# Mutating a minibinder against a Planktosalinus lacus beta barrel protein

Target sequence: MACSSDDGNSDGDSGTQLYANFDLSGGGLEQGFYEGENPLVAINTNPEEGATVNWSTTRPSDEDPFWRLDIASAEGANYPLTVGTYTLGNIDDFIDGNADFYVAFQSYDVPPESLPYLWGGLGDVQGTLTVTEIQTGVLENGTMDIISGTFEFTASDNNIDGTINQPPLDDIIVTNGEFRAKMGTF

Starting binder, 69 residues: RRRRKIRRIKRLLKRAIRKYPKEGALNIIQQLLKAVRRVVERDGGDGFDSEEEEEIEEFFELVRDFFES

The predicted pose of the binder on its target:
Amino acid sequence: MACSSDDGNSDGDSGTQLYANFDLSGGGLEQGFYEGENPLVAINTNPEEGATVNWSTTRPSDEDPFWRLDIASAEGANYPLTVGTYTLGNIDDFIDGNADFYVAFQSYDVPPESLPYLWGGLGDVQGTLTVTEIQTGVLENGTMDIISGTFEFTASDNNIDGTINQPPLDDIIVTNGEFRAKMGTF
Amino acid sequence: RRRRKIRRIKRLLKRAIRKYPKEGALNIIQQLLKAVRRVVERDGGDGFDSEEEEEIEEFFELVRDFFES
């Protein structure tokens, strides 16, 4: 057996490590530390119409994610992205100009005929996302960036409108959010 | 302002269709449909001008195309 080294930890990918982590409580969900895989900030740019920006991450490795976090915007005011603090809200807050991004957290641990459980979307959201660093052109042969930051928010259940056979759920509380995500035009 | 809201919702719809697994996209699309309905109901008392009607029409075409794909 030539697997002697186990030196996989020592390869050079530490400079490209991506993550999205947070603590979650409430919602009737498993409480504690959540780890997201392959966090992605997707930017669709059209100079005449403005940009859309979408932060997303899911549960680590699987074909059937147990949860998904989305933080999204569709407004030129958030383009180009810069270091700074952004306001999070629900869809109404975003379309009214009272938040920079809306939040949707979805749990896929649901009955077979149900849509994922949803907090945010049109349910109430309060929180912030802070971009702390942007490293330009460091991935994908210079075509993608790394964006890092923090986030925290609370989000209310809106599943009565979006799912069948589900009673209302308690709010979720997300704290100590940190991300280091791939960012690029798609 | 009403036109800007519709454009924002439409842009979010395009991203949701393109980026997410179908089940999660469907949930977000349903939320965006409700948001458009609210704009139409709350802000549409005077009727919509032709640009607003075109944006609303395009939104629903995108939704229809998603379900037909």

The target was a transferrin-binding protein B C-lobe/N-lobe beta barrel domain-containing protein from Planktosalinus lacus, possibly a single domain of it. The binder met it with helix 1, helix 2 and the loop between them. The site spanned target strands, loops and short helices, mixing hydrophobic residues (I91, F94, I95, L118, L122) with acidic ones (E49, E75, D92, D96, D161).

All structures were computed, and every effect reported here rests on a prediction of the interface, not on a measurement. Each step mutated the reference, meaning the best design up to that point.

## The two helices and their connecting loop

Step 1 made I28L in helix 2, and the predicted annotation was strongly affinity-reducing. I28 had only grazed target Y102, A104 and Q106, while the leucine variant could not be placed reliably. Since the residues are isomers, shape may have mattered more than hydrophobicity here.

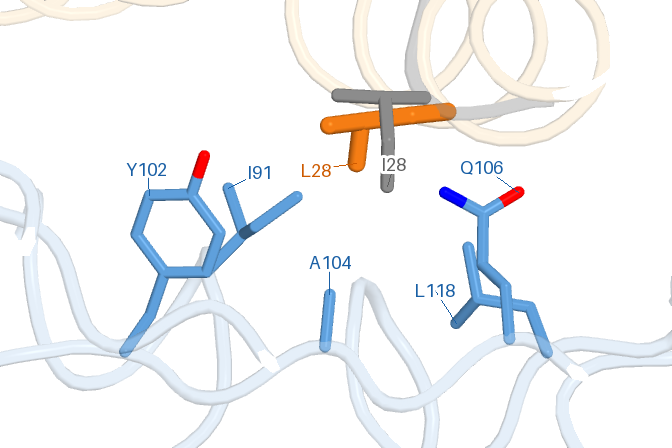
I28L near target Y102, A104 and Q106, with the old side chain gray, the new one orange and target residues blue. Here and below, any dashes link polar atoms that lie close in one sampled model; some don't hold up in repeat predictions, and the text doesn't count them.

Step 2 introduced K19N at the end of helix 1. Carrying it, the binder was predicted to bind better, and it became the reference. K19 had brushed target L40, A42 and R68, whereas N19 rested against target N54 and hydrogen-bonded to R68 through the backbone. Binder R15 gained a hydrogen bond to target T52, and binder Y20 lost one to target D70. Removing a positive charge beside R68 may have helped.

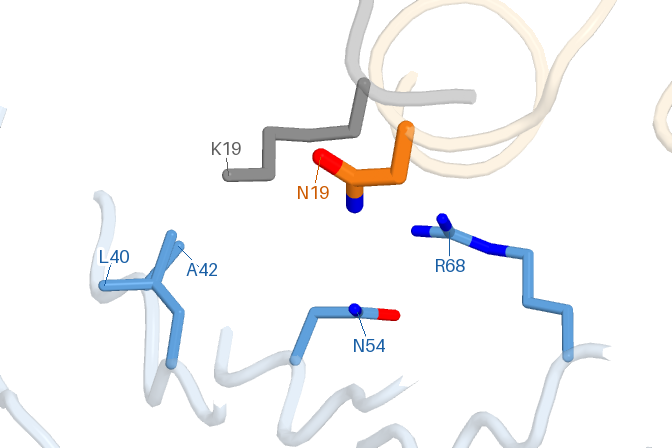
K19N with target L40, A42, N54 and R68.

Step 3 tested K34R in helix 2, and the predicted effect was weaker binding. Both side chains lay against target L122 and formed a salt bridge with target D161, so the contacts did not explain the decline.

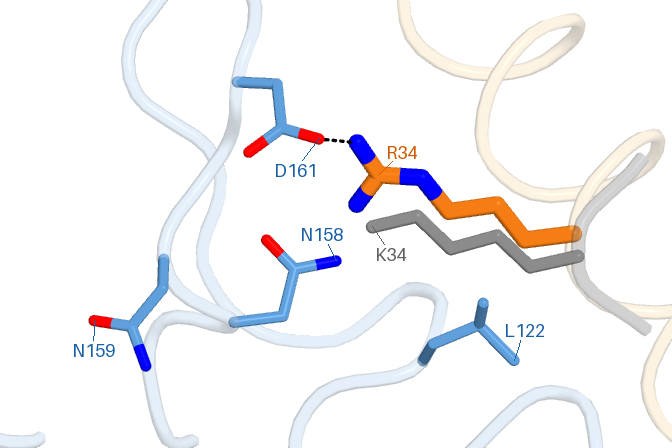
K34R with target L122 and D161.

Step 4 placed Y20A in the loop, and the modelled interaction with the target was weakened. The tyrosine had leaned on target D70, but alanine made no lasting contact. Binder R8 also lost its packing with target F94, and binder L26 with target L115, suggesting that the ring helped seat both helices.

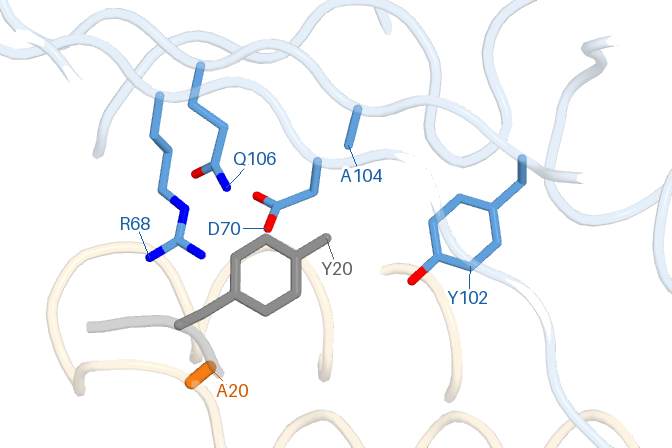
Y20A with target R68 and D70.

## Helix faces along the hydrophobic surface

Step 5 made L12A in helix 1, and predicted recognition of the target was far poorer than in the reference. Leucine had nestled among target S73, A74, F94 and Y102, of which alanine reached only Y102. New contacts from binder R15 and Y20 did not compensate, probably because a hydrophobic anchor had been removed.

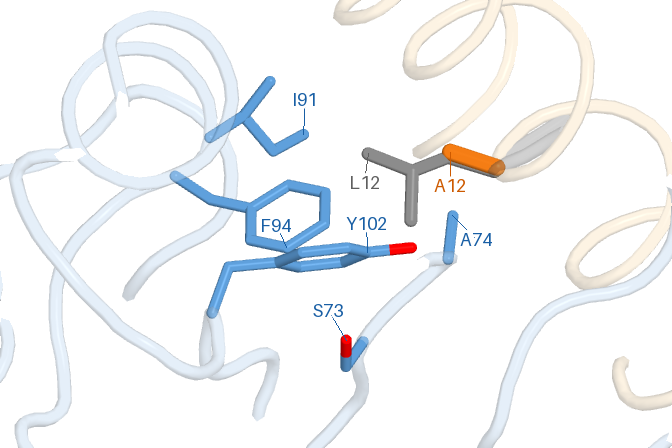
L12A with target S73, A74, F94 and Y102.

Step 6 introduced A35N in helix 2, with a predicted annotation of strongly affinity-reducing. Alanine had sat just within reach of target I91 and L122, and the variant gave no trustworthy complex. A larger, polar amide was probably hard to accommodate between these aliphatic side chains.

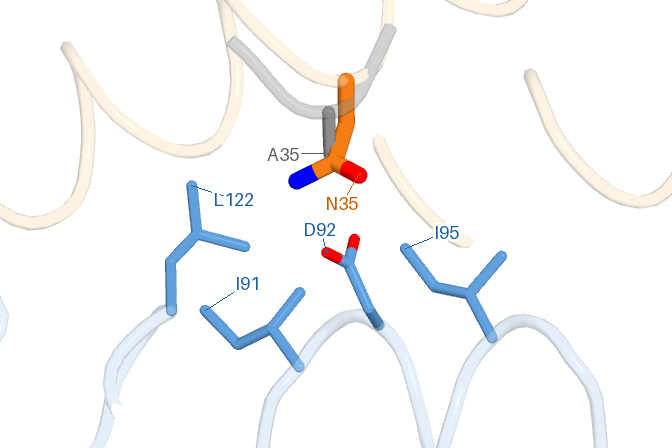
A35N with target I91 and L122.

Step 7 tested N27Q in helix 2. With it, the binder was expected to bind worse than the reference. N27 had hydrogen-bonded to target Q106 and the P116 backbone while touching target L115 and L118. Glutamine held on to P116 alone, and binder R15 left target T52. The extra methylene apparently put the amide out of register.

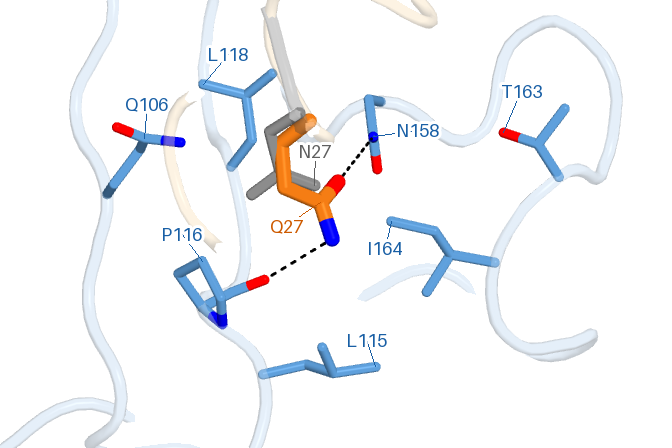
N27Q with target Q106, L115, P116 and L118.

Step 8 made A35L, and binding was predicted to weaken. Leucine made real contact with target I91 and L122, which alanine had only skimmed, but binder R8 lost target F94 and binder R15 traded its hydrogen bond to target T52 for one to Y102. Together with A35N, this suggested that extra bulk here disturbed the fit, even when hydrophobic.

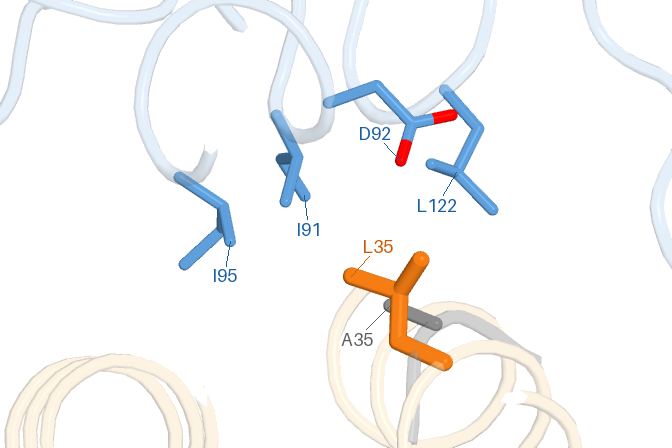
A35L with target I91 and L122.

## The loop and the first turns of helix 2

Step 9 introduced N27K, and the computed interaction was weakened. Lysine lay along target L115, P116 and L118 but lacked asparagine's hydrogen bonds to Q106 and the P116 backbone. Binder R15 again left target T52. Packing alone did not seem to replace the amide's polar contacts.

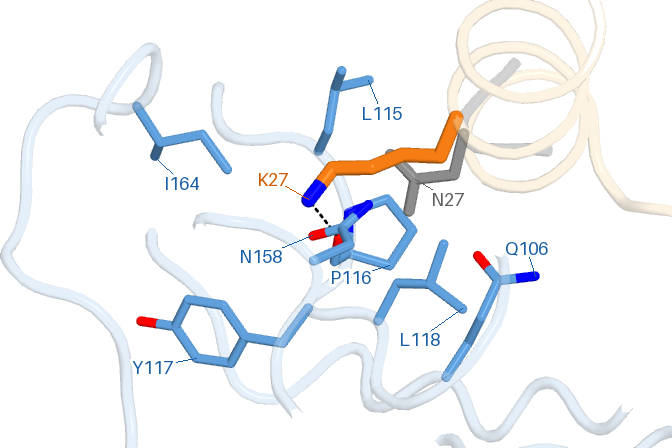
N27K with target Q106, L115, P116 and L118.

Step 10 tested N27S, and predicted recognition was far poorer than in the reference. No dependable binding geometry emerged, so contacts could not be compared. Serine may have been too short to span target Q106 and P116, consistent with all three replacements lacking asparagine's combination of length and chemistry.

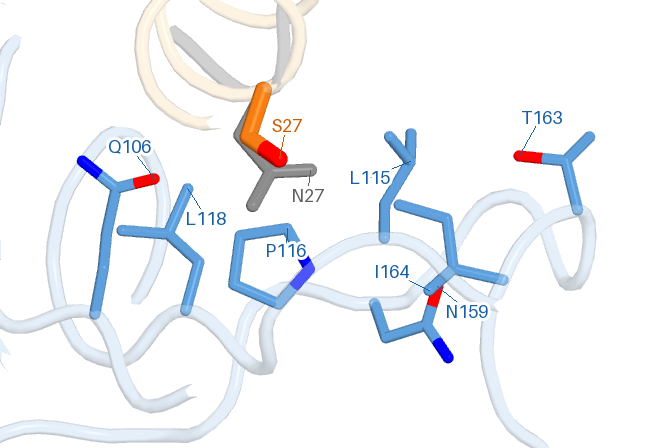
N27S with target Q106, L115, P116 and L118.

Step 11 placed P21Q in the loop, and the predicted annotation was strongly affinity-reducing. Proline had rested against target R68, and the glutamine variant had no convincing placement. Because proline restricts the backbone, it may also have held the turn between the helices in shape.

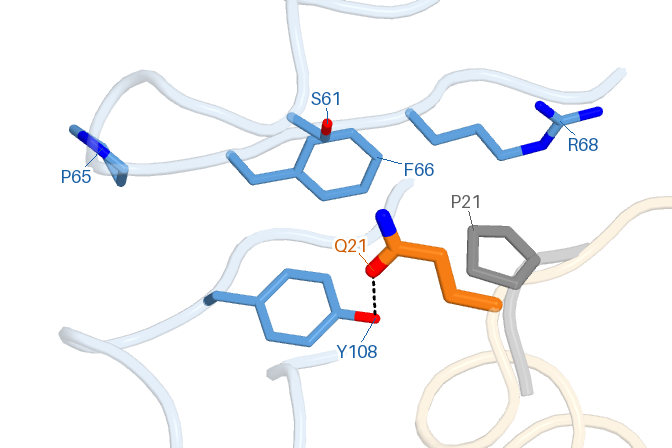
P21Q with target P65 and R68.

## Polar side chains facing target loops

Step 12 made Q31D in helix 2. Carrying it, the binder was predicted to bind better, and it became the reference. Aspartate kept glutamine's packing and hydrogen bond with target L122, the latter to its backbone. It gave up target L118 but added packing and a hydrogen bond with target N158, while binder K34 gained a hydrogen bond to target T163. The shorter side chain apparently suited these polar partners.

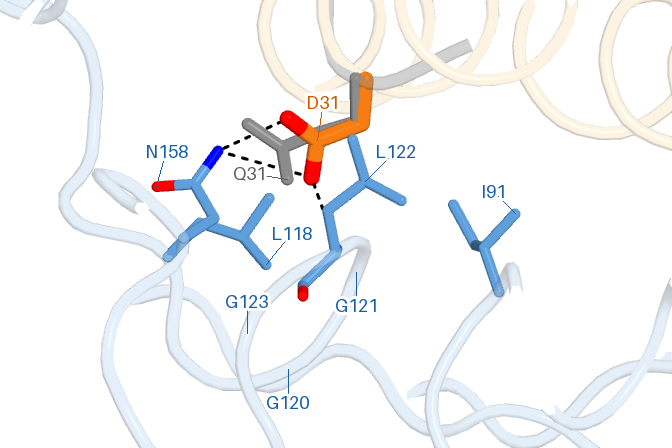
Q31D with target L118, L122 and N158.

Step 13 introduced R11G in helix 1. The predicted effect was stronger binding, and this variant became the reference. Arginine had formed a salt bridge with target E49, touched T52 and hydrogen-bonded to N44 and the G50 backbone. Glycine merely brushed target A74, and binder R8 lost a hydrogen bond to the target I95 backbone. These losses did not explain the gain, although relief of crowding was one possibility.

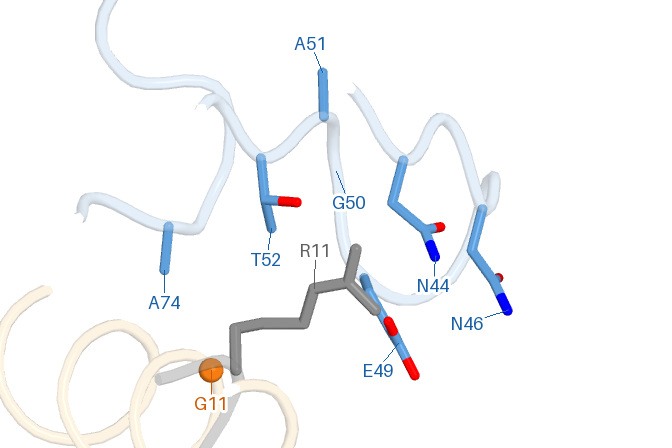
R11G with target N44, E49, G50, T52 and A74.

## The helix 1 junction beside target R68

Step 14 tested N19Y, and the modelled interaction was preserved, leaving the reference unchanged. By then N19 only grazed target R68. Y19 made a backbone hydrogen bond to it, and the ring found no steady partner.

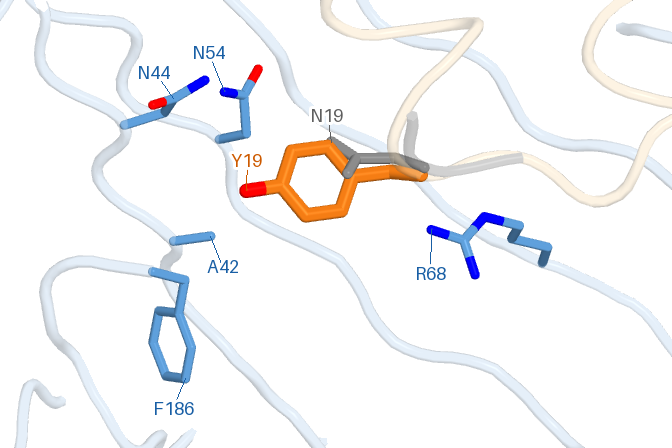
N19Y with target N54 and R68.

Step 15 made N19S, and predicted recognition about equalled that of the reference, which was kept. Serine made the same backbone hydrogen bond to target R68. With three neutral residues of different sizes performing alike, the earlier gain plausibly came from removing lysine.

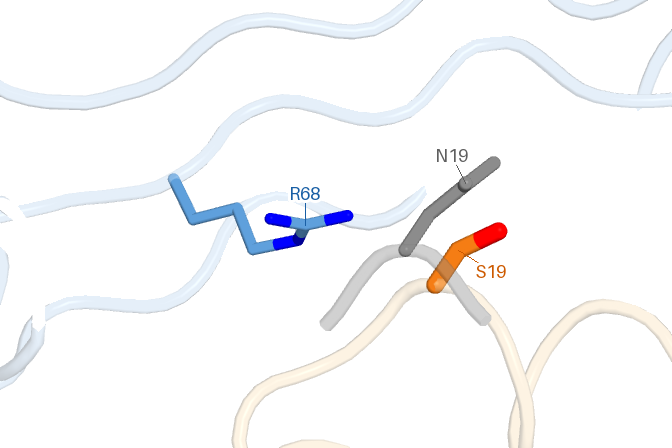
N19S with target R68.

Step 16 repeated P21Q on the updated reference, and the predicted annotation was affinity-reducing, less severely than before. Proline had fitted against target P65 and R68, whereas glutamine only skimmed target E63 and D64. Binder K34 also lost its hydrogen bond to target T163. Proline was thus favored in both backgrounds.

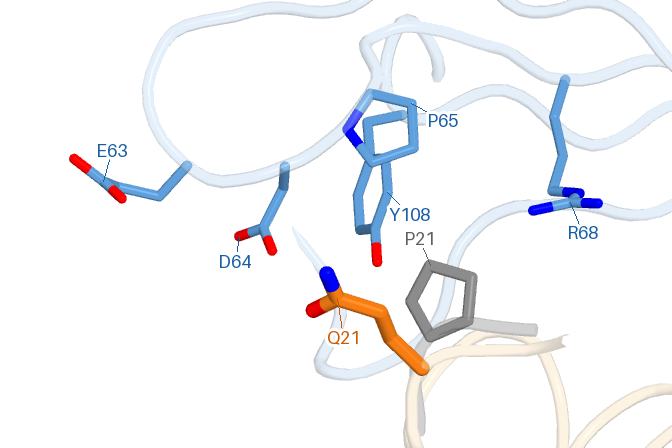
P21Q with target E63, D64, P65 and R68.

## Lysines facing target aspartates

Step 17 introduced K5R in helix 1. With it, the binder was expected to bind like the reference, and it was not adopted. Arginine kept the salt bridge to target D96 while its packing shifted to target I95, and binder R42 also paired with D96. Either positive side chain seemed adequate.

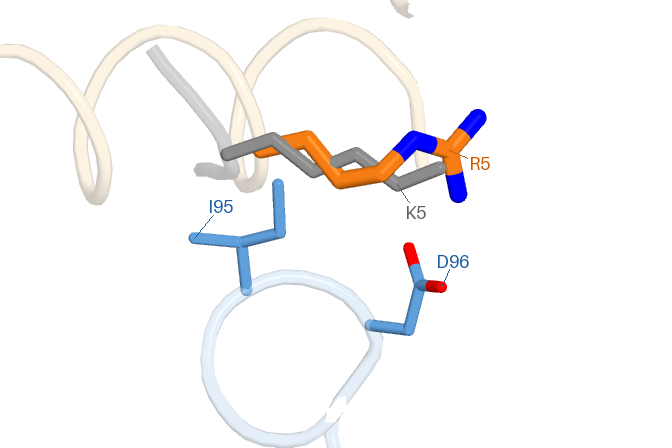
K5R with target I95 and D96.

Step 18 tested K34I, and predicted binding was neither stronger nor weaker, so lysine stayed. Isoleucine lost the salt bridge to target D161 and the hydrogen bond to T163, but kept L122 and added I160. Hydrophobic packing may have offset the lost polar contacts.

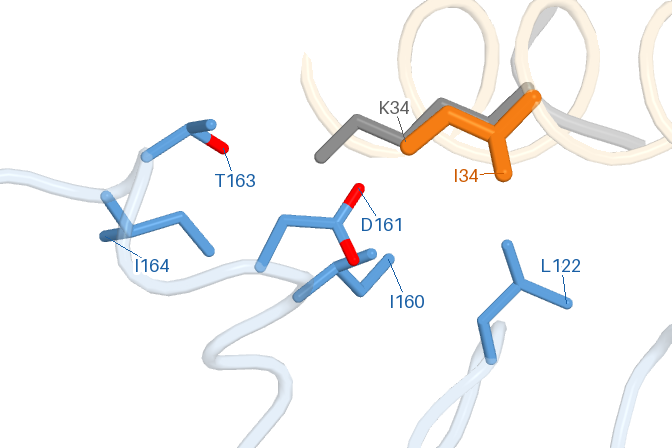
K34I with target L122, I160, D161 and T163.

## The whole interface

The best design combined K19N, Q31D and R11G. Its predicted binding was far better than that of the start, and its interface was modelled with confidence.

Final binder: RRRRKIRRIKGLLKRAIRNYPKEGALNIIQDLLKAVRRVVERDGGDGFDSEEEEEIEEFFELVRDFFES

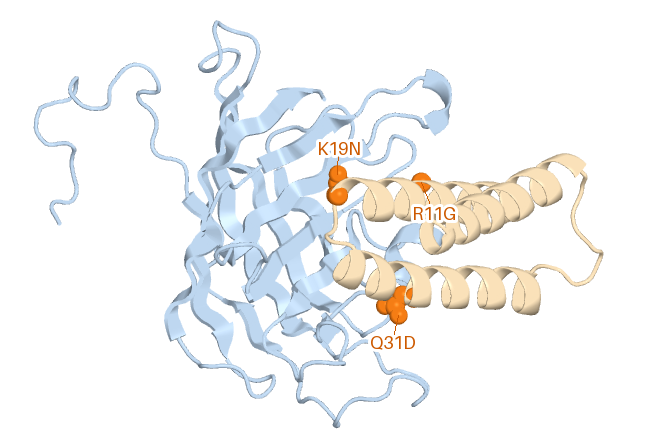
The final complex, with the target pale blue, the binder pale orange and side chains that differ from the start as orange spheres.

The predictions favored a closely fitted core. It needed leucine at binder position 12 against target F94 and Y102, isoleucine at 28 beside target L118, and a small alanine at 35 near target I91 and L122. In the loop, they favored Y20 and P21 against target D70, R68 and P65. The preferred polar residues were asparagine at 27, linking target Q106 and P116, and aspartate at 31, linking target L122 and N158.

Basic binder residues, including K5, R7, K14, R18 and R38, paired with the target's acidic surface, although only K5 among these was mutated, and arginine served equally there. Position 19 accepted each neutral residue tried, position 34 accepted lysine or isoleucine, and glycine was preferred at 11. The predictions argued against arginine at 11 or 34, lysine at 19, alanine at 12 or 20, leucine at 28, added bulk at 35, and replacing P21 or N27.